# A nanobody against bacterial thioredoxin, swap by swap

Our starting design was a nanobody seated against the loops and neighbouring helices of bacterial thioredoxin.

The nanobody: QVQLQESGGGLVQAGGSLRLSCAASGSNFILKPMGWYRQAPGKQRELVAVIRSGRTEYADSVKGRFTISRDNAKNTVYLQMDSLRPEDTAVYYCNAWIDRGDGILYWGQGTQVTVSS

The target: MAKIELTKENFAQEVLQSDKPVLIDFWASWCGPCKMLSPVIDQLAEEAVDFKVASVDTEDQMDLAVSHNITSIPCLVVYKDGKEVNRSVGFIPKEKILELVNA

The two are predicted to dock like this:
């Protein structure tokens, strides 16, 4: 599956109205640990069948980051049934991300 | 550590103008997108303006009245507020993404703006 780029315009449709869990990566291109995480997130997007994988570019979409109280990136957020259910700050490996999504 | 300090708030009559400043201080940092938010009593904090890499964005309620600008040499962002209205009364906060390897969002302590009718 392609990774979904989130904006304030598509957030409701792609995340709040999703019938699958949504894993969201809050990131920025200048953020070193974000760039280390990016290949892992891309791999999950390609492999996932039971959840959607999305990203928020915090440089472009500051208000999405602020409204989610994101104060450090990278930050992974999991939505289920239109509500945030989990989050994790900093780099974590693929296995821990899958635990975050399935918790 | 990085500190953000707002200044320039105060009491002004409707139709008047204020210029807010937000200066970043500290060492070993690179400023990234900067913004202004505001919070009126009993309300949620809301976006006012953001400035990043040659782009600006404004809340609909302030378009045409407020202008965000940035002086990179001084690590300072400004908010020029013209044609002020009583509904602009709020504490105004600046924020900035700071690149120190990872990304951290910093907030200032806020400056009060009160617009009297």
């Amino acid at each position: 599956m392609a990774k979904i780029e989130l904006t304030k315009e598509n957030f409701a449709q792609e995340v709040l109205q999703s019938d699958k869990p949504v894993l969201i990566d809050f990131w920025a291109s200048w953020c070193g640990p974000c760039k280390m995480l990016s290949p892992v997130i891309d791999q999950l997007a390609e492999e996932a069948v039971d959840f959607k994988v999305a990203s928020v570019d915090t440089e472009d979409q500051m208000d999405l980051a602020v409204s989610h109280n994101i104060t450090s990136i990278p930050c992974l957020v999991v939505y289920k049934d239109g509500k945030e259910v989990n989050r994790s700050v900093g780099f974590i490996p693929k296995e821990k991300i899958l635990e975050l999504v399935n918790a | 550590q990085v500190q953000l300090q707002e200044s320039g708030g105060g009491l002004v009559q409707a139709g008047g103008s204020l210029r807010l400043s937000c200066a970043a201080s500290g060492s070993n940092f690179i400023l990234k997108p900067m913004g202004w938010y505001r919070q009126a009593p009993g309300k949620q904090r809301e976006l006012v303006a953001v400035i990043r890499s040659g782009r600006t964005e404004y809340a609909d309620s302030v378009k045409g009245r407020f202008t965000i600008s940035r002086d990179n040499a001084k690590n300072t962002v400004y908010l020029q507020m013209d044609s002020l209205r009583p509904e602009d009364t709020a504490v105004y906060y600046c924020n900035a993404w700071i690149d120190r390897g990872d990304g951290i969002l910093y907030w200032g302590q806020g400056t009060q703006v009160t617009v009297s009718s």

All structures and binding effects here were computed, and none was tested experimentally. Numbering is sequential along each chain and follows no antibody scheme.

In the binder's CDR3 loop, Trp97 lay among the target's Trp30, Thr58, Ile70, Thr71 and Ile73. The loop's Gly101, Gly103 and Leu105 made backbone hydrogen bonds with target Gly32, Ile73 and Thr71, respectively. CDR1 met target Trp30 and Glu59, two CDR2 arginines paired with target Asp60, and the framework covered target Asp63 and Val66.

Each mutant was built on the best design so far, which I'll call the reference.

## Arginine in place of Lys32

The model suggested that arginine in place of Lys32 raised affinity, and this mutant became the reference. Both CDR1 side chains rested on target Trp30. Arginine's flat, charged tip may have suited the aromatic ring better than lysine's amine.

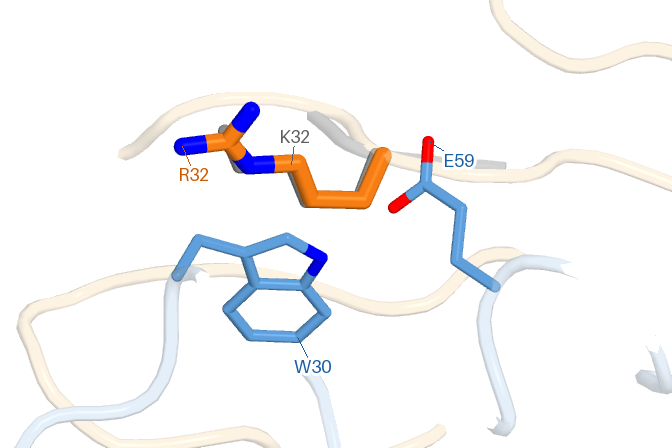
Arginine (orange) in place of Lys32 (gray), with target Trp30 and Glu59 (blue). The close-ups each come from a single predicted structure, whose polar contacts are dashed; the text follows the consensus of the predictions, so the two can differ.

## Threonine in place of Asp99

Predicted affinity with threonine in place of Asp99 stood below that of the reference, so aspartate stayed. Either CDR3 residue touched target Trp30, and the contacts left the drop unexplained.

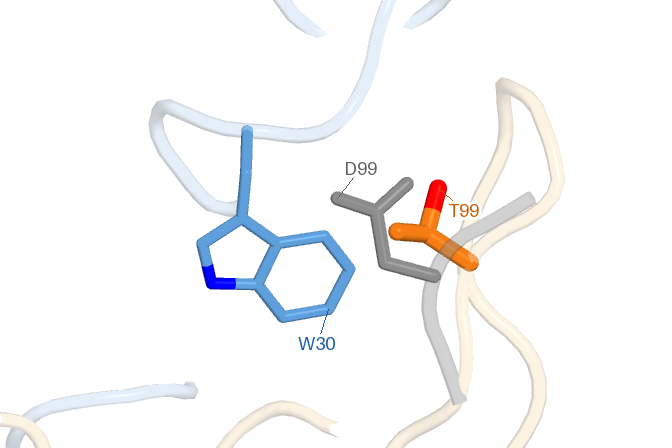
Threonine in place of Asp99, with target Trp30.

## Serine in place of Met34

Given serine in place of Met34, the mutant was expected to surpass the reference in binding, and the swap was kept. This CDR1 position only grazed target Met62 before and after, but binder Trp97 gained contact with target Ser72. The benefit may therefore have been indirect, with a smaller side chain letting its neighbours settle.

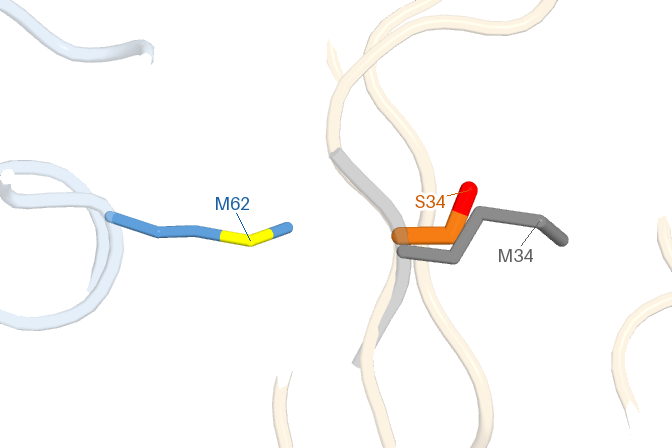
Serine in place of Met34, with target Met62.

## Arginine in place of Ile104

Modelling suggested that arginine in place of Ile104 left affinity about where it was, and isoleucine remained. Both CDR3 residues merely brushed target Thr71 and Ser72, so the new charge apparently found nothing to engage.

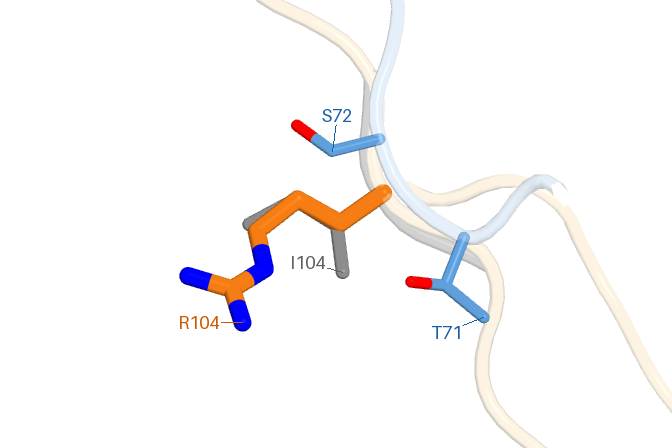
Arginine in place of Ile104, with target Thr71 and Ser72.

## Aspartate in place of Gly103

Computed affinity with aspartate in place of Gly103 fell far below that of the reference, and the swap was dropped. Aspartate kept the backbone bond to target Ile73 and added packing against target Trp30, Cys31 and Ile73. However, binder Gly101 lost its bond to target Gly32, and binder Asp102 left target Pro33. Fitting a side chain here seemed to displace the rest of the turn.

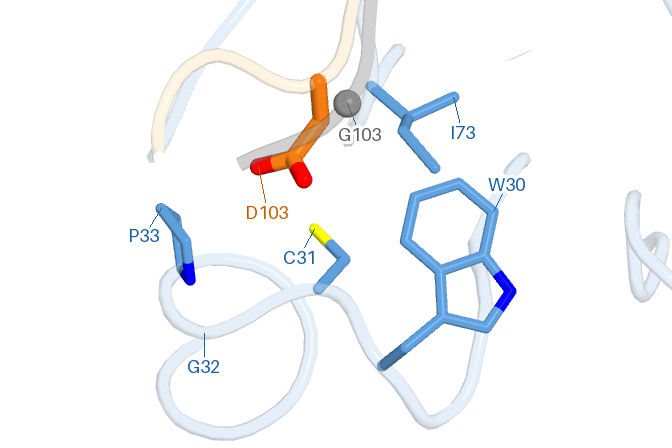
Aspartate in place of Gly103, with target Trp30, Cys31, Gly32, Pro33 and Ile73.

## Serine in place of Arg32

With serine in place of Arg32, the mutant was expected to fall far short of the reference in binding, so arginine stayed. Where arginine had leaned on target Trp30, serine scarcely reached it or Glu59. Binder Pro33 picked up target Met62, but binder Trp97 lost target Ile70, Thr71 and Ser72, suggesting that the disturbance spread into CDR3.

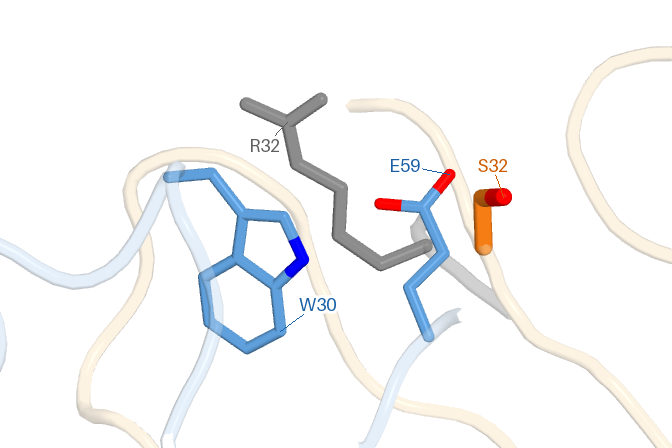
Serine in place of Arg32, with target Trp30 and Glu59.

## Isoleucine in place of Gly103

The model indicated that isoleucine in place of Gly103 left affinity much lower, and glycine was retained. Isoleucine preserved the backbone bond to target Ile73, added a hydrogen bond to target Ser72, and pressed against target Trp30, Cys31 and Ile73. Binder Pro33 also reached target Trp30. Yet binder Trp97 lost target Thr58 and Met62, and binder Asp99 lost target Trp30. The new contacts apparently came at the expense of more useful ones.

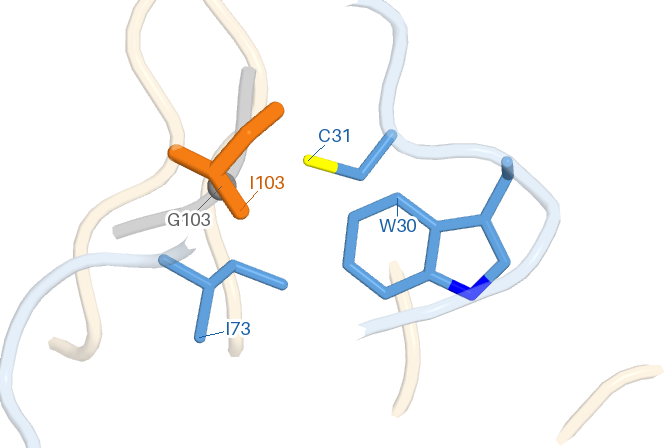
Isoleucine in place of Gly103, with target Trp30, Cys31 and Ile73.

## Methionine in place of Arg32

Predicted affinity with methionine in place of Arg32 stood far below that of the reference, and the mutant was set aside. Methionine still lay against target Trp30, but the binder's Trp97, Gly101 and Asp102 lost their respective contacts with target Thr71, Gly32 and Pro33. A long side chain was seemingly not enough, which pointed to an attraction between positive charge and the tryptophan ring.

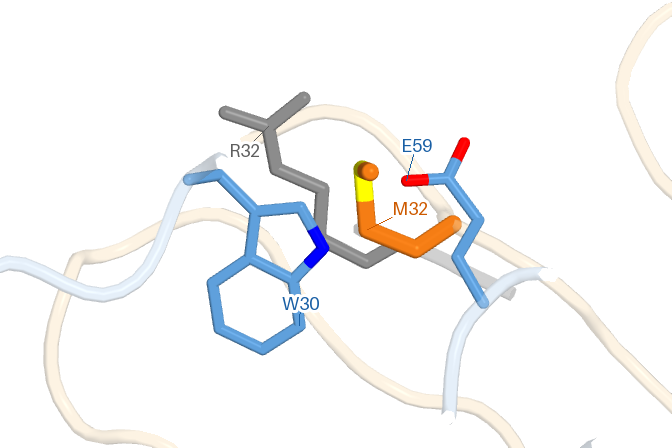
Methionine in place of Arg32, with target Trp30 and Glu59.

## Alanine in place of Pro33

Given alanine in place of the binder's Pro33, the mutant was expected to bind more tightly, and it became the reference. Alanine kept the packing against target Glu59 and added a backbone hydrogen bond to it. Proline has no amide hydrogen to donate, so supplying one plausibly explained the gain. Elsewhere, binder Leu105 gained target Met62, while binder Trp97 gave up target Ser72.

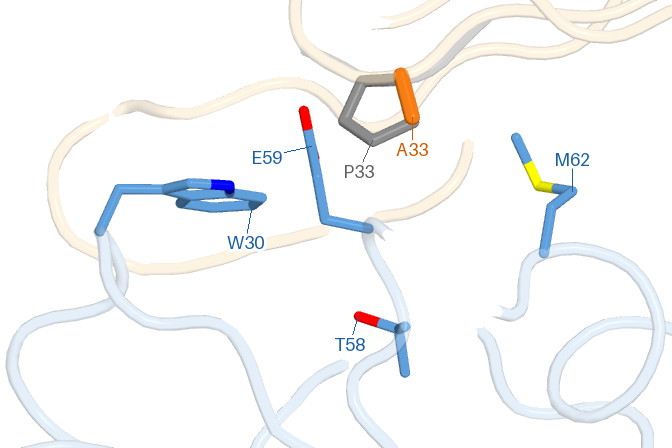
Alanine in place of binder Pro33, with target Trp30, Thr58, Glu59 and Met62.

## Leucine in place of Gly103

The model suggested that leucine in place of Gly103 lowered affinity sharply, so the reference held. Leucine lodged against target Trp30 and Ile73 but forfeited the backbone bond to Ile73. The binder's Ala33 and Gly101 also lost their hydrogen bonds, and its Trp97 came off target Trp30. A new bond from binder Arg52 to the backbone of target Asp60 evidently could not compensate.

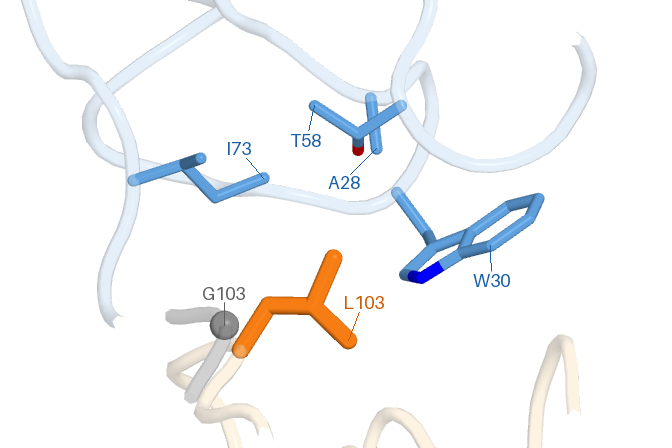
Leucine in place of Gly103, with target Ala28, Trp30, Thr58 and Ile73.

## Leucine in place of Val50

Modelled affinity with leucine in place of Val50 stood roughly level with that of the reference, and valine stayed. Both CDR2 residues offered a nonpolar surface to target Met62. The binder's Arg52 and Trp97 gained hydrogen bonds to the target backbone at Asp60 and Thr58, while its Leu105 lost target Met62, perhaps an even trade.

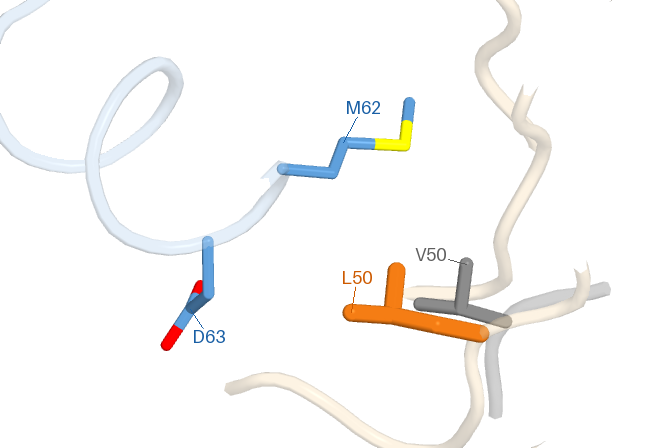
Leucine in place of Val50, with target Met62 and Asp63.

## Tyrosine in place of Ile104

With tyrosine in place of Ile104, the mutant was expected to bind about as well as the reference, and it was not adopted. Tyrosine settled against target Ser72, which isoleucine had only skimmed, and binder Trp97 bonded to the backbone of target Thr58. Extra contact at this peripheral position appeared to be worth little.

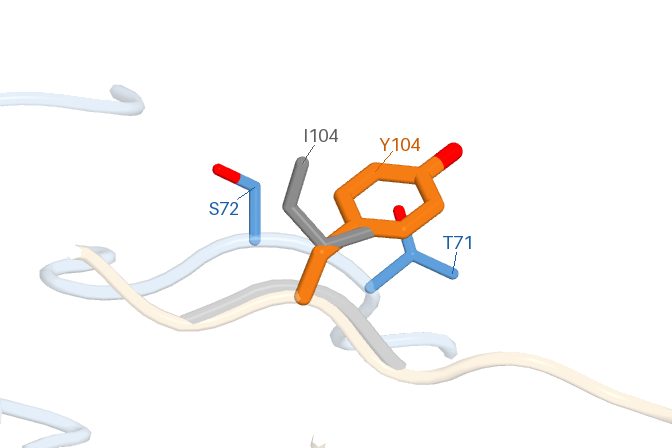
Tyrosine in place of Ile104, with target Thr71 and Ser72.

## Alanine in place of Gly101

According to the model, alanine in place of Gly101 left affinity lower than before, so glycine remained. The backbone bond to target Gly32 gave way to a glancing touch on target Pro33. Binder Asp102 lost that proline, and binder Trp97 lost target Met62 and Ile70, although binder Arg52 gained a bond to target Asp60's backbone. The turn may have needed a shape that glycine adopts more easily.

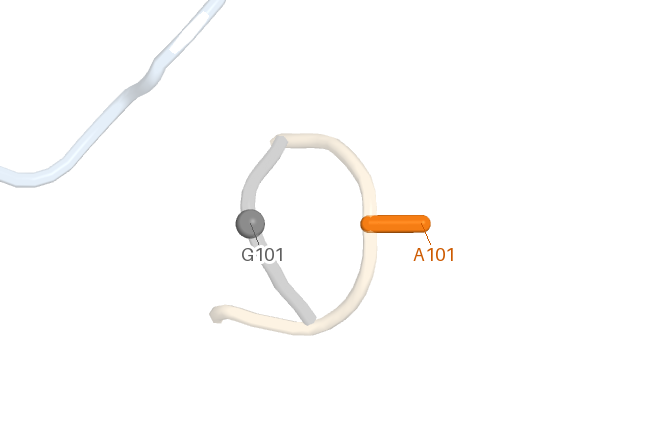
Alanine in place of Gly101, with no target residue near enough to be drawn.

## Phenylalanine in place of Ala33

Computed affinity with phenylalanine in place of Ala33 stood far below that of the reference, and alanine was kept. The ring touched target Trp30 and Glu59, but the backbone bond to Glu59 disappeared. Target Asp60 lost its packing with binder Arg52 and its salt bridge with binder Arg55, and binder Asn95 left target Met62. The bulk probably wedged this part of the interface apart.

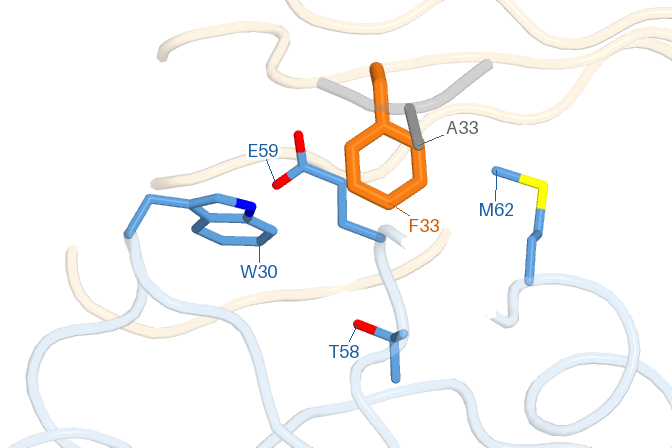
Phenylalanine in place of Ala33, with target Trp30, Thr58, Glu59 and Met62.

## Lysine in place of Arg52

Given lysine in place of Arg52, the mutant was expected to roughly equal the reference in binding, and arginine stayed. Lysine preserved the packing on target Glu59 and Asp60 and the salt bridge to Asp60, as suited a like-charged replacement. Its hydrogen bond moved from Glu59's backbone to Asp60's, and binder Trp97 gained one to the backbone of target Thr58.

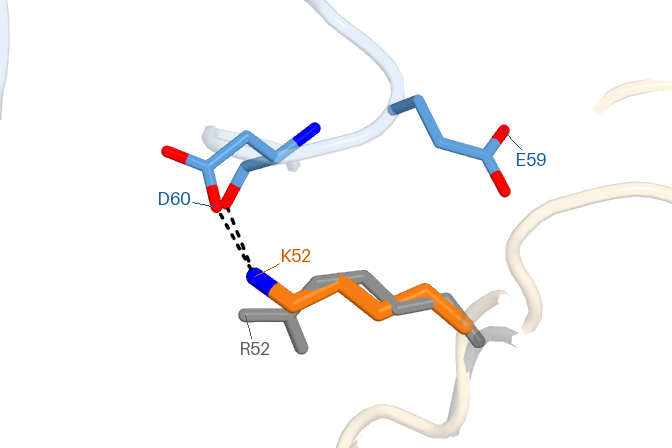
Lysine in place of Arg52, with target Glu59 and Asp60.

## Proline in place of Gly103

The model suggested that proline in place of Gly103 reduced affinity, and the swap was discarded. Proline nestled against target Trp30, Cys31 and Ile73, and binder Trp97 reached target Ser72. But the backbone bond to target Ile73 vanished, consistent with proline's missing amide hydrogen, and the binder's Gly101 and Asp102 let go of target Gly32 and Pro33.

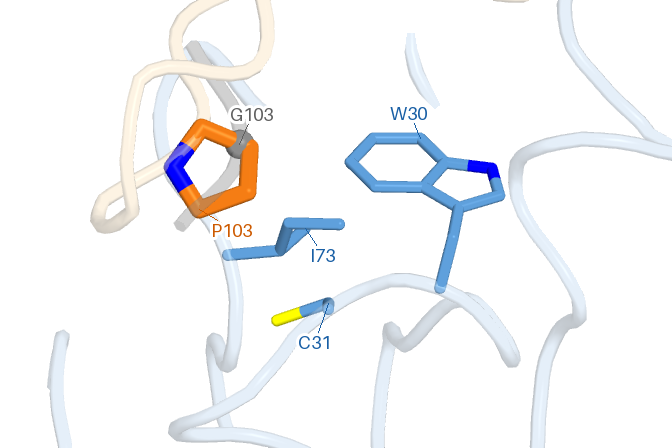
Proline in place of Gly103, with target Trp30, Cys31 and Ile73.

## Asparagine in place of Arg52

Predicted affinity with asparagine in place of Arg52 stood about level with that of the reference, which went unchanged. Asparagine still touched target Glu59 and bonded to its backbone, but lost both the packing and the salt bridge with target Asp60. That bridge seemed dispensable, perhaps because binder Arg55 supplied another.

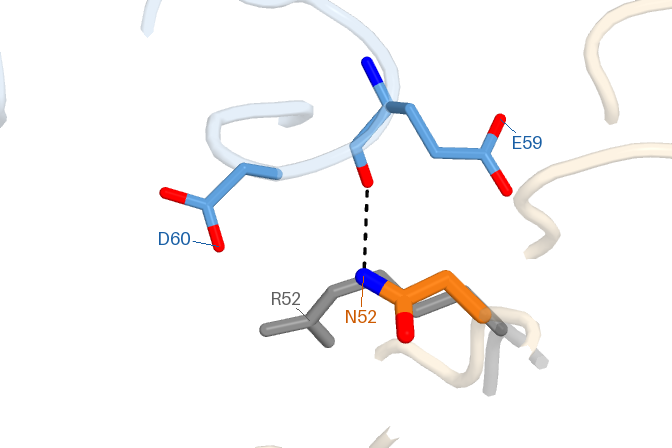
Asparagine in place of Arg52, with target Glu59 and Asp60.

## Arg32, Ala33 and Ser34 together

The best design carried three adjacent CDR1 swaps: arginine in place of Lys32, alanine in place of Pro33 and serine in place of Met34. It was predicted to bind far better than the start, and its interface was modelled with confidence.

Its sequence: QVQLQESGGGLVQAGGSLRLSCAASGSNFILRASGWYRQAPGKQRELVAVIRSGRTEYADSVKGRFTISRDNAKNTVYLQMDSLRPEDTAVYYCNAWIDRGDGILYWGQGTQVTVSS

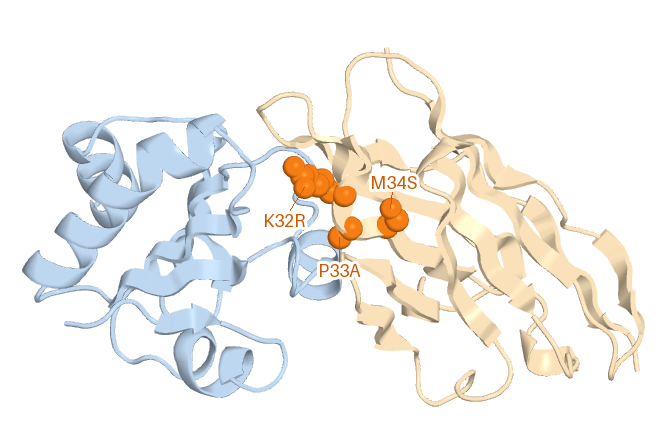
The final complex, with the target pale blue, the binder pale orange and the changed side chains as orange spheres.

So what did this target want from a binder? In CDR1, the predictions favored arginine at 32 against target Trp30, a small residue at 33 whose backbone could bond to target Glu59, and serine over methionine at 34. In CDR3, they favored glycines at 101 and 103, bonding backbone to backbone with target Gly32 and Ile73.

Binder Trp97 sat at the centre of the interface, supported by Asp99, Leu105, Arg55 and the framework's Tyr37, Leu47 and Trp107. Of these, only Asp99 was varied, and it outperformed threonine. Binder positions 50, 52 and 104 tolerated the swaps tried without benefiting.

The predictions went against neutral replacements at 32, bulk at 33 and every side chain tried at the two glycines. Added packing was generally a poor bargain when it disturbed the backbone bonds or pulled Trp97 from its seat.